Minibinder design against a Kingella kingae lytic transglycosylase domain-containing protein

Target sequence: MVIDYNALLQQCTNGVRPQIMHGIIRQESSFNPYAIGVVNGKLSRQPRSKAEAVSVIKTLQSKGMNYSMGLAQVNKQHMSHFGFTAESIFEPCANVRAGSKIFDDCYTAAKRRFGNTAHAIGAALSCYYSGNFTTGFKRYGNDKAPYVDSVRTHMQTYDKRSAQIGTPQLQKASMSIKVQVSPQV

Starting minibinder: MVKLTEEEIKAIEEYNGGMIEHGENENGAWMEADVPADLAPTIKSKLQRMTAKELRELAEDLVERLVKDQ

Computed backbone of the complex, before any changes:
């Protein structure tokens, strides 16, 4: 079935900005609700249905593999916490809500460590990726952007009117502004 | 007290350059952000009239808004 991804992002991100979750989901699954990522492994192809995805993860589980599932690539370690079954983790809204909660926890921790800064956002993305505030900033391979940079690039593709209401709209010119103000009046 | 309008805040939130850098140095508080060009003179003028405390508080609020809906 066709999923209205803008409605999903508006309804299922549980207080996290849709733009951020758009960036994460695009990075993690390319909006494939049945995506499975295998740590230290690779599927020959991605599942094309929920039934196939469920069958694949049951096999991976029997082999003791580490894997992540669905739109937000929620890792198997979170299944018990969110009350997921092998079927329910592939439900789009439930998956995105779980990913949103994981990111929100990462941001709370990053904010505590680094303050309300742009770096805390990047650190939260690194935490989502790897469980720590640093790995997501590292480049792996000569032609791969760090995870944090890649997600930020994907965030820029978010258009909340997006179902492509058929217009080359919102290509407004932008500029960077810098402001410096004295320590006191 | 100088304040951005809801339209100005929304424009900052919605722009794809949504990285709001801010901090302090020996000259006080600073902020850098991407904005729509048609709003840039107004936004810049307002920010320049803020105190350092006001600018820091605004920048921190804007960073939070980039992460949290509402």
């Amino acid at each position: 079935m066709v999923i209205d991804y803008n409605a999903l992002l508006q309804q299922c991100t549980n207080g996290v900005r849709p733009q951020i979750m758009h960036g994460i989901i695009r990075q993690e699954s390319s909006f494939n609700p049945y995506a499975i990522g295998v740590v230290n492994g690779k599927l020959s192809r991605q599942p094309r249905s929920k039934a196939e995805a469920v069958s694949v993860i049951k096999t991976l589980q029997s082999k003791g593999m580490n894997y992540s599932m669905g739109l937000a690539q929620v890792n198997k370690q979170h299944m018990s916490h969110f009350g997921f079954t092998a079927e329910s983790i592939f439900e789009p809204c439930a998956n995105v809500r779980a990913g949103s909660k994981i990111f929100d926890d990462c941001y709370t921790a990053a904010k505590r460590r680094f303050g309300n800064t742009a770096h805390a956002i990047g650190a939260a993305l690194s935490c989502y990726y790897s469980g720590n505030f640093t790995t997501g900033f590292k480049r792996y391979g000569n032609d791969k952007a760090p995870y944090v940079d890649s997600v930020r690039t994907h965030m820029q593709t978010y258009d909340k009117r997006s179902a492509q209401i058929g217009t080359p709209q919102l290509q407004k010119a932008s500029m960077s502004i810098k402001v410096q103000v004295s320590p006191q009046v | 007290m100088v304040k951005l309008t809801e339209e100005e805040i929304k424009a900052i939130e919605e722009y794809n350059g949504g990285m709001i850098e801010h901090g302090e140095n020996e000259n006080g508080a600073w902020m850098e952000a991407d904005v729509p060009a048609d709003l840039a003179p107004t936004i810049k003028s307002k920010l320049q009239r803020m105190t350092a405390k006001e600018l820091r508080e605004l920048a921190e609020d804007l960073v939070e808004r980039l992460v949290k809906d509402q």

All structures and binding effects here are predicted by computation, not measured.

The first variant swaps binder Glu14 to Lys, Thr51 to Ser and Val67 to Ile. Glu14 grazes target Lys160 and Thr51 rests on target Val185. Val67 packs against target Ile20, Tyr107 and Ile121, with a backbone bond to target Arg17. With these swaps, predicted binding appears diminished. No reliable complex emerges, and the starting design remains the running best.

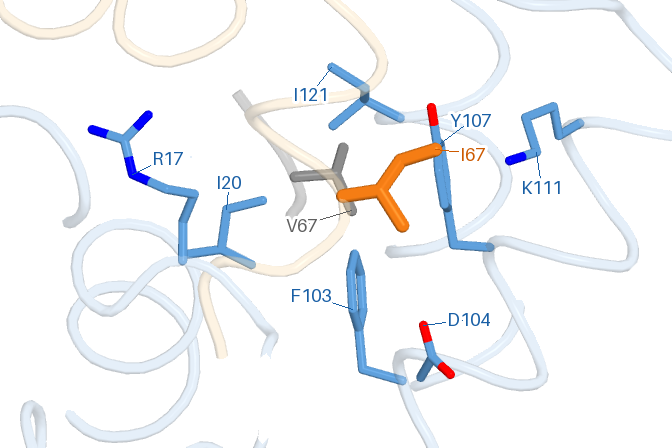
Val67 to Ile, overlaid on the earlier pose near target Ile20, Tyr107 and Ile121, with the old side chain gray, the new one orange and target residues blue. Throughout, dashed lines are the polar contacts of just the one model drawn; the description keeps to bonds found in a majority of the models.

Next come Tyr15 to Gln and Lys68 to Asp. Tyr15 touches target Ser174 and hydrogen-bonds to the backbone of target Lys172, while Lys68 forms a salt bridge with target Asp104. The call for this pair is that predicted binding is down. Its placement is uncertain, perhaps because Asp68 would face a like charge.

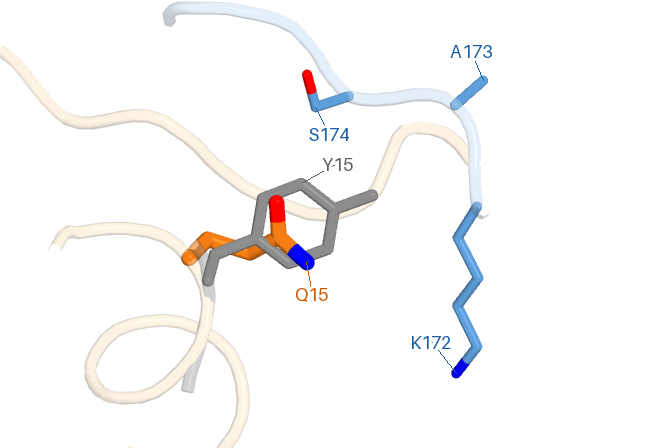
Tyr15 to Gln, overlaid on the earlier pose by target Lys172, Ala173 and Ser174.

Trp30 to Tyr and Leu55 to Phe alter residues that lie against target Gln180 and Val181, respectively. Introducing them decreases predicted affinity and leaves the binding mode unresolved. A smaller ring may cover Gln180 less well, or the rigid Phe may fit poorly.

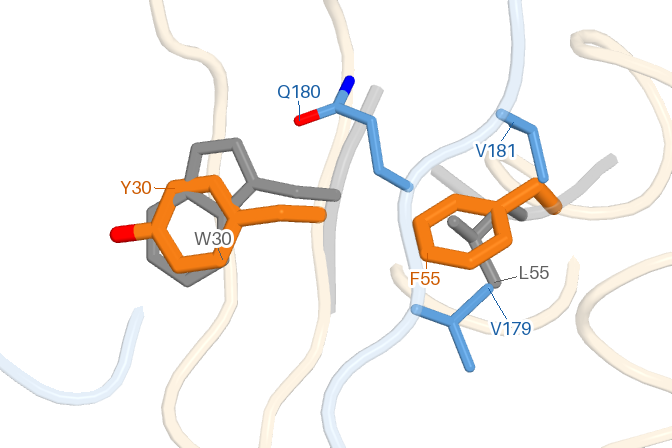
Trp30 to Tyr and Leu55 to Phe, overlaid on the earlier pose by target Val179, Gln180 and Val181.

Val67 to Ile is then tried alone, against the patch formed by target Ile20, Tyr107 and Ile121. In a word, the prediction is worse. One added methylene is enough to lose a dependable pose, which suggests a snug site and could account for the first variant too.

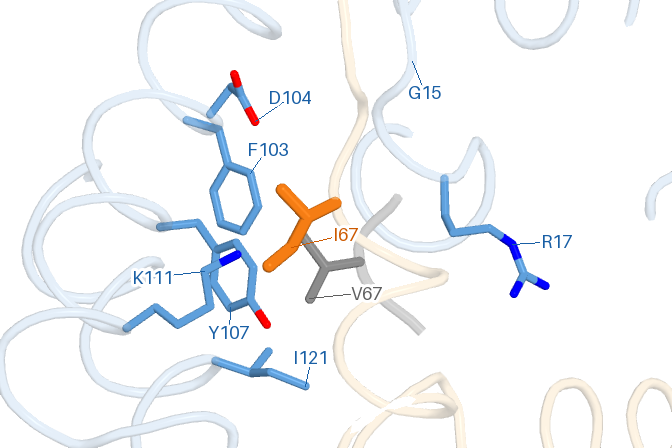
Val67 to Ile, overlaid on the earlier pose near target Arg17, Phe103, Tyr107 and Ile121.

Val35 to Ala is paired with Arg65 to Tyr. Val35 packs on target Ile177 and pairs its backbone with target Met175, and the backbone of Arg65 bonds to target Arg17. Once both are in the sequence, expected affinity is lower, with no settled complex. Ala offers less hydrophobic surface and favors strands less than Val, though Tyr65 may also contribute.

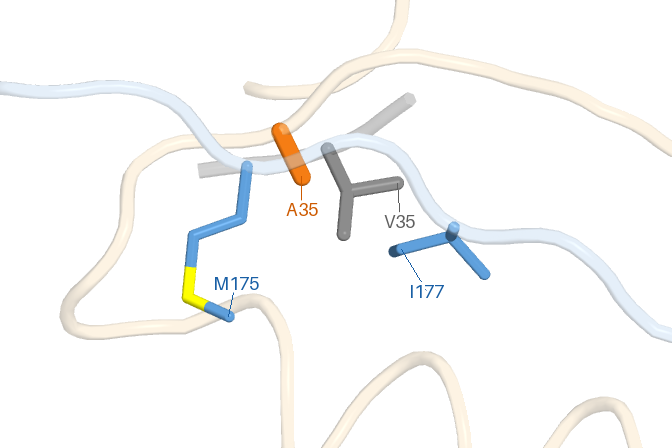
Val35 to Ala beside target Met175 and Ile177.

The next swaps are Glu32 to Pro and Val67 to Leu. Glu32, in the binder's second strand, hydrogen-bonds to target Ser176 and lies along target Lys178, while Val67 occupies its hydrophobic patch. In their presence, modelled binding appears weaker and the pose is doubtful. Proline lacks the backbone NH used in sheets, and Leu may crowd the patch as Ile seems to.

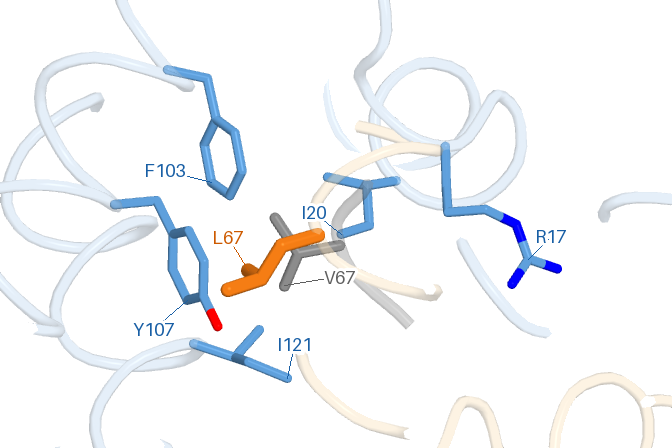
Val67 to Leu, overlaid on the earlier pose near target Ile20, Tyr107 and Ile121.

Lys10 to Val, Tyr15 to Phe and Leu55 to Glu follow. Lys10 has no lasting target contact, Tyr15 meets target Lys172 and Ser174, and Leu55 sits on target Val181. The call here is that computed binding is down, without a trustworthy pose. Putting a charge against nonpolar Val181 is a plausible cause, but it is not tested separately.

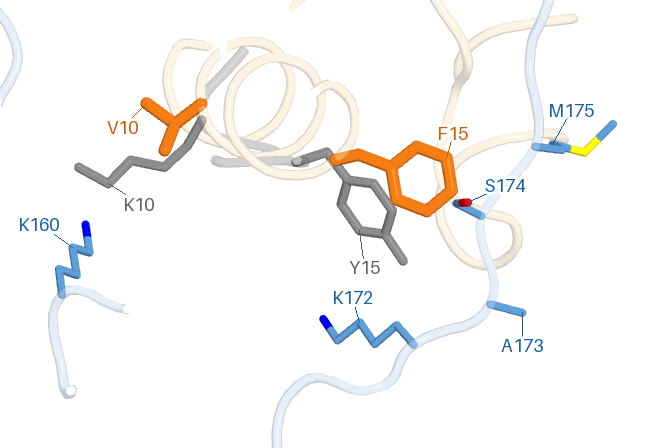
Tyr15 to Phe and Lys10 to Val, overlaid on the earlier pose near target Lys160, Lys172 and Ser174.

Met31 to Val changes a strand residue whose backbone pairs with target Val179. Introducing it lowers predicted affinity, and the binder finds no clear position. Val could make the same backbone bond, so the contacts do not explain the loss.

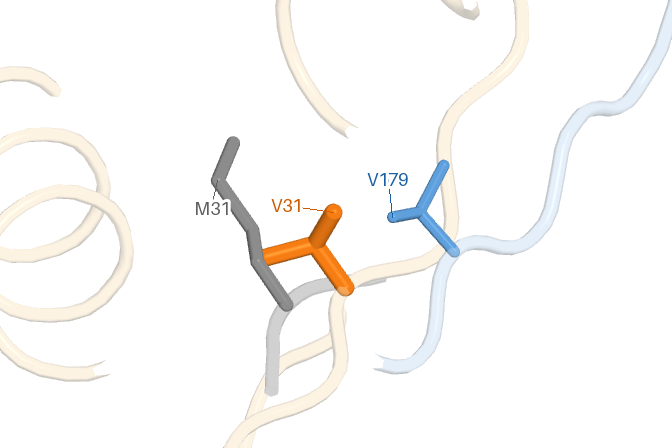
Met31 to Val beside target Val179.

Gly28 to Tyr comes with Asp69 to Gly. Gly28 skims target residues Gln180 to Pro183, and Asp69 pairs its backbone with target Gly15. Summed up in a word, the forecast is neutral. Tyr28 packs on target Gln180 and binder Trp30 reaches target Lys178, but binder Asn25 and Asn27 release Gln180, and Gly69 lets go of Gly15. Gains and losses may cancel, and the starting design stays.

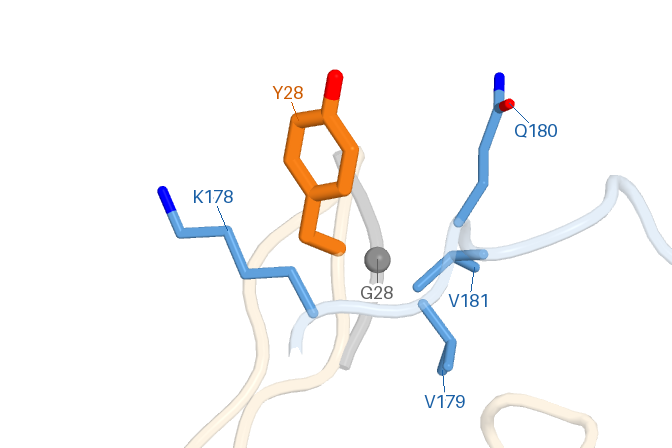
Gly28 to Tyr near target Lys178, Gln180 and Val181, with the old binder overlaid on the new pose.

Asp69 to Gln changes only the residue lying against target Gly15. Once it is in the sequence, expected affinity is higher. Gln69 keeps the backbone bond and also packs on target Pro18, a nonpolar ring that probably suits a longer, uncharged neighbor. This variant becomes the running best.

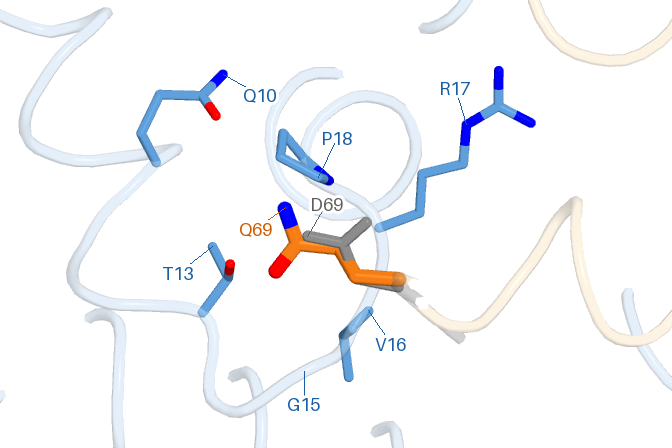
Asp69 to Gln near target Gln10, Gly15 and Pro18.

Glu13 to Asn removes a charge from a residue that now bonds to target Arg17 through its backbone. In its presence, predicted binding appears unaffected. Asn13 makes the same bond, so the side chain seems to matter little. The swap is not kept.

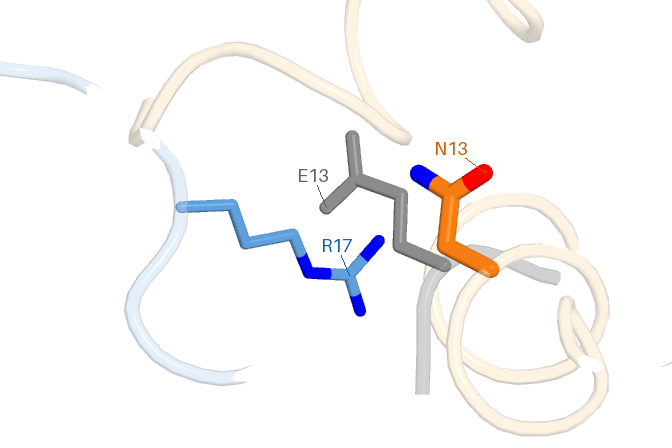
Glu13 to Asn beside target Arg17.

The next variant combines binder Met19 to Phe, Ile20 to Arg and Leu66 to Met. Met19 packs on target Arg152, binder Ile20 brushes target Ala118, and Leu66 only skims target Arg17, Ile20 and Ile121. The call is that predicted binding is up. Phe19 settles on Ala118 and Met66 on Ile121, while Arg20 stays marginal. Binder Glu21 gains packing and a hydrogen bond at Ala118, though binder Glu32 loses its bond to target Ser176. Better coverage of this target helix may explain the gain, which belongs to the swaps jointly. All three enter the running best.

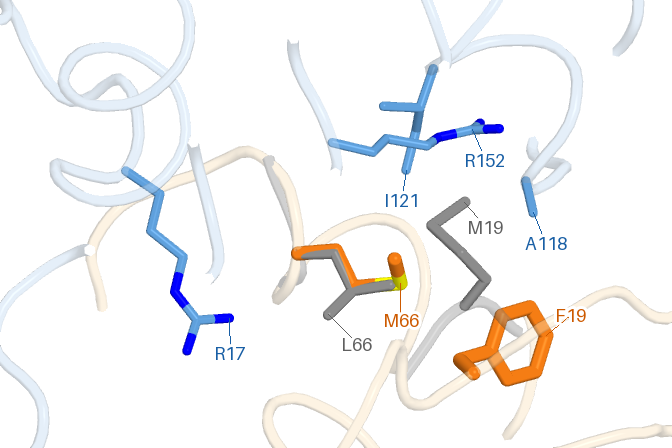
Leu66 to Met and Met19 to Phe near target Arg17, Ala118, Ile121 and Arg152.

Glu21 to Leu, Ile43 to Thr and Met66 to Pro are tried together. Glu21 hydrogen-bonds to the backbone of target Ala118 and His119, Ile43 packs on target Ile177, and Met66 on target Ile121. Introducing them sharply decreases predicted affinity, leaving no credible pose. Any could be responsible, since Leu cannot make those hydrogen bonds, Thr is smaller and more polar, and Pro disrupts helices.

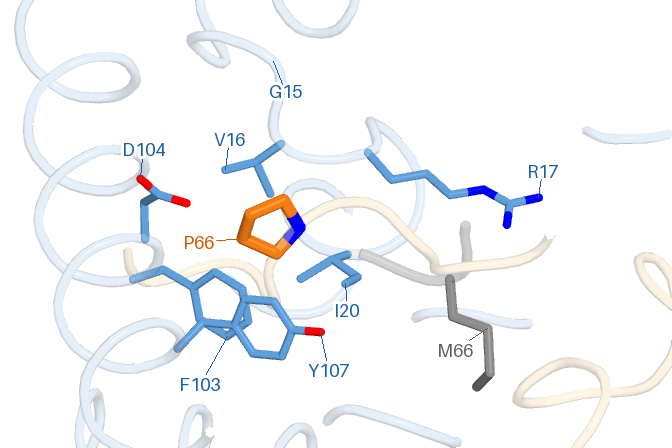
Met66 to Pro, overlaid on the earlier pose near target Arg17, Ile20 and Tyr107.

Glu13 to Asn returns, with Tyr15 to Ser. Glu13 now only grazes target Arg17, while Tyr15 still holds target Lys172 and Ser174. The one-word prediction is better. Asn13 remains peripheral, Ser15 makes no stable contact, and binder Ala37 stops packing on target Met175. These changes do not explain the gain, but they suggest Tyr15 is dispensable. Both swaps join the running best.

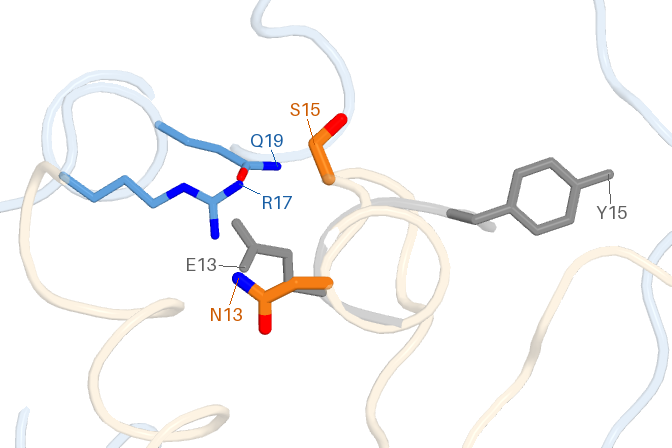
Tyr15 to Ser and Glu13 to Asn near target Arg17 and Gln19, with the old binder overlaid on the new pose.

Gly17 to Pro alters a binder loop residue with no persistent target contact. With it in the sequence, expected affinity is higher. Pro17 also stays off the target, but binder Asn16 gains a hydrogen bond to target Gln156, while binder Arg65 loses its bond to target Arg17. Proline may stiffen the loop in a useful shape. The swap is carried forward.

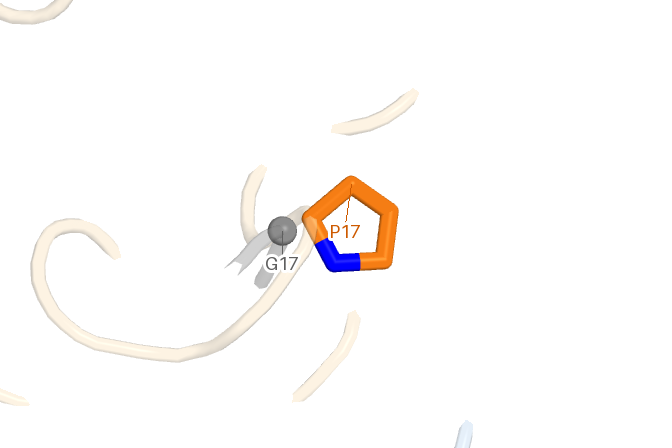
Gly17 to Pro, with no target residue near enough to draw.

Ala33 to Val enlarges a residue whose backbone pairs with target Ile177. In its presence, modelled binding appears diminished. Val33 adds packing on Ile177 and binder Leu55 reaches target Val179, but binder Glu21 loses its hold on target Ala118 and His119. The added bulk may shift the binder away from that helix.

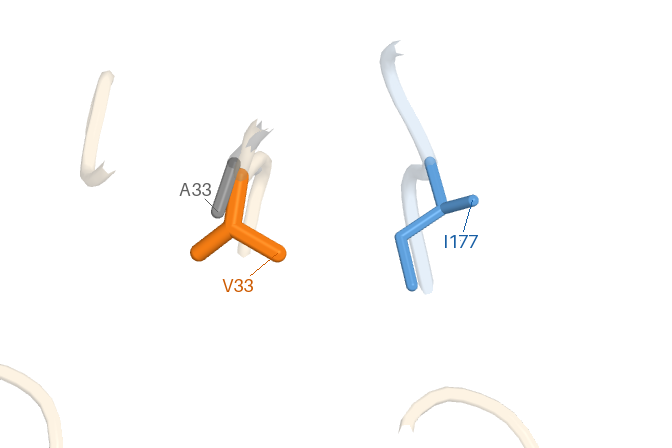
Ala33 to Val beside target Ile177.

Asn27 to His accompanies Met66 to Trp. Asn27 touches target Gln180 and bonds to it through the backbone, and Met66 packs on target Ile121. The call is that predicted binding is far down. His27 keeps the old contacts, and Trp66 spreads over target Arg17, Gln19, Ile20, Ile121 and Met155. Yet binder Asn16 loses its bond to target Gln156, and binder Phe19 and Glu21 lose contacts with target Ala118. The large ring may wedge the surfaces apart, although it is not tested alone.

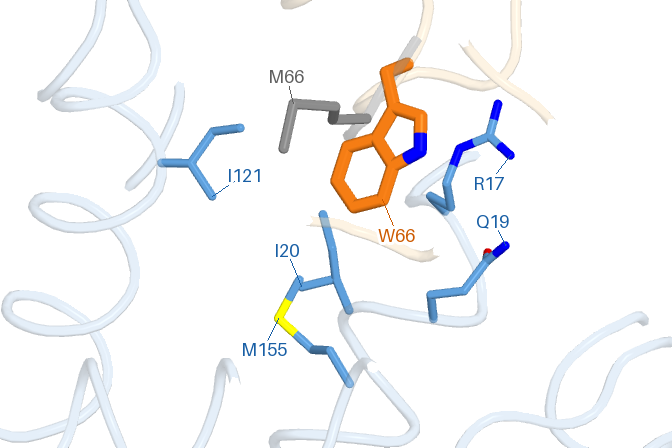
Met66 to Trp among target Arg17, Gln19, Ile20, Ile121 and Met155.

Thr51 to Lys changes the loop residue resting on target Val185. Introducing it leaves predicted affinity about the same. Lys51 packs on the same residue, presumably through its aliphatic stem, and the swap is not kept.

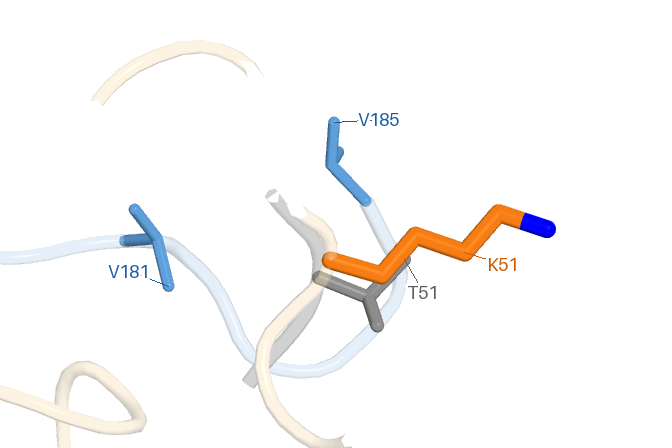
Thr51 to Lys near target Val181 and Val185.

The overall best design carries Glu13 to Asn, Tyr15 to Ser, Gly17 to Pro, Met19 to Phe, Ile20 to Arg, Leu66 to Met and Asp69 to Gln. It is predicted to bind far better than the start, with a confidently modelled interface.

Final minibinder: MVKLTEEEIKAINESNPGFREHGENENGAWMEADVPADLAPTIKSKLQRMTAKELRELAEDLVERMVKQQ

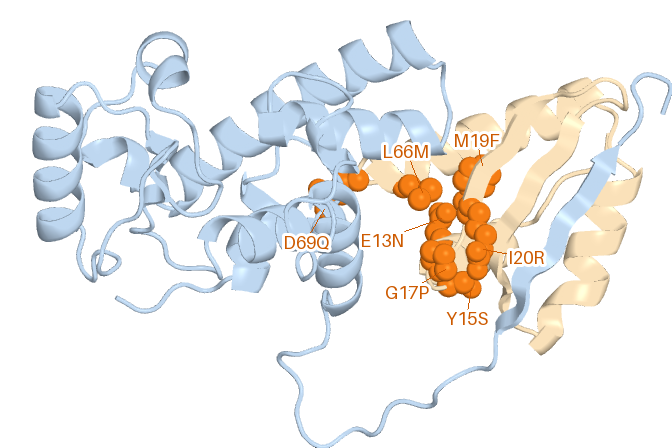
The final complex, with the target pale blue, the binder pale orange and the changed side chains as orange spheres.

The predictions favor a binder that pairs its backbone with target residues Ala173 to Val181, using binder Ala29, Met31, Ala33, Val35 and Ala37. They prefer Met at 31 and a small side chain at 33. Variants that disturb Trp30, Glu32, Val35 or Leu55 also fare worse, though always alongside other swaps.

On the target's helical surface, the predictions favor compact Val at binder position 67 against target Ile20, Tyr107 and Ile121, with flexible Met at 66 beside it. Binder Glu64 and Lys68 complement the charges of target Lys111 and Asp104, and neutral Gln69 reaches target Pro18. Binder Phe19 covers target Ala118, Glu21 supplies hydrogen-bond acceptors to the backbone there, and Pro17 appears to help Asn16 meet target Gln156.

Binder positions 13 and 51 look tolerant, and 15 needs no aromatic ring. The predictions argue against extra bulk at 33 and 67 and, less directly, against Trp at 66, an acid at 55 or 68, and proline within the pairing strand or last helix. New local contacts do not appear to pay when they cost the binder its hold around target Ala118.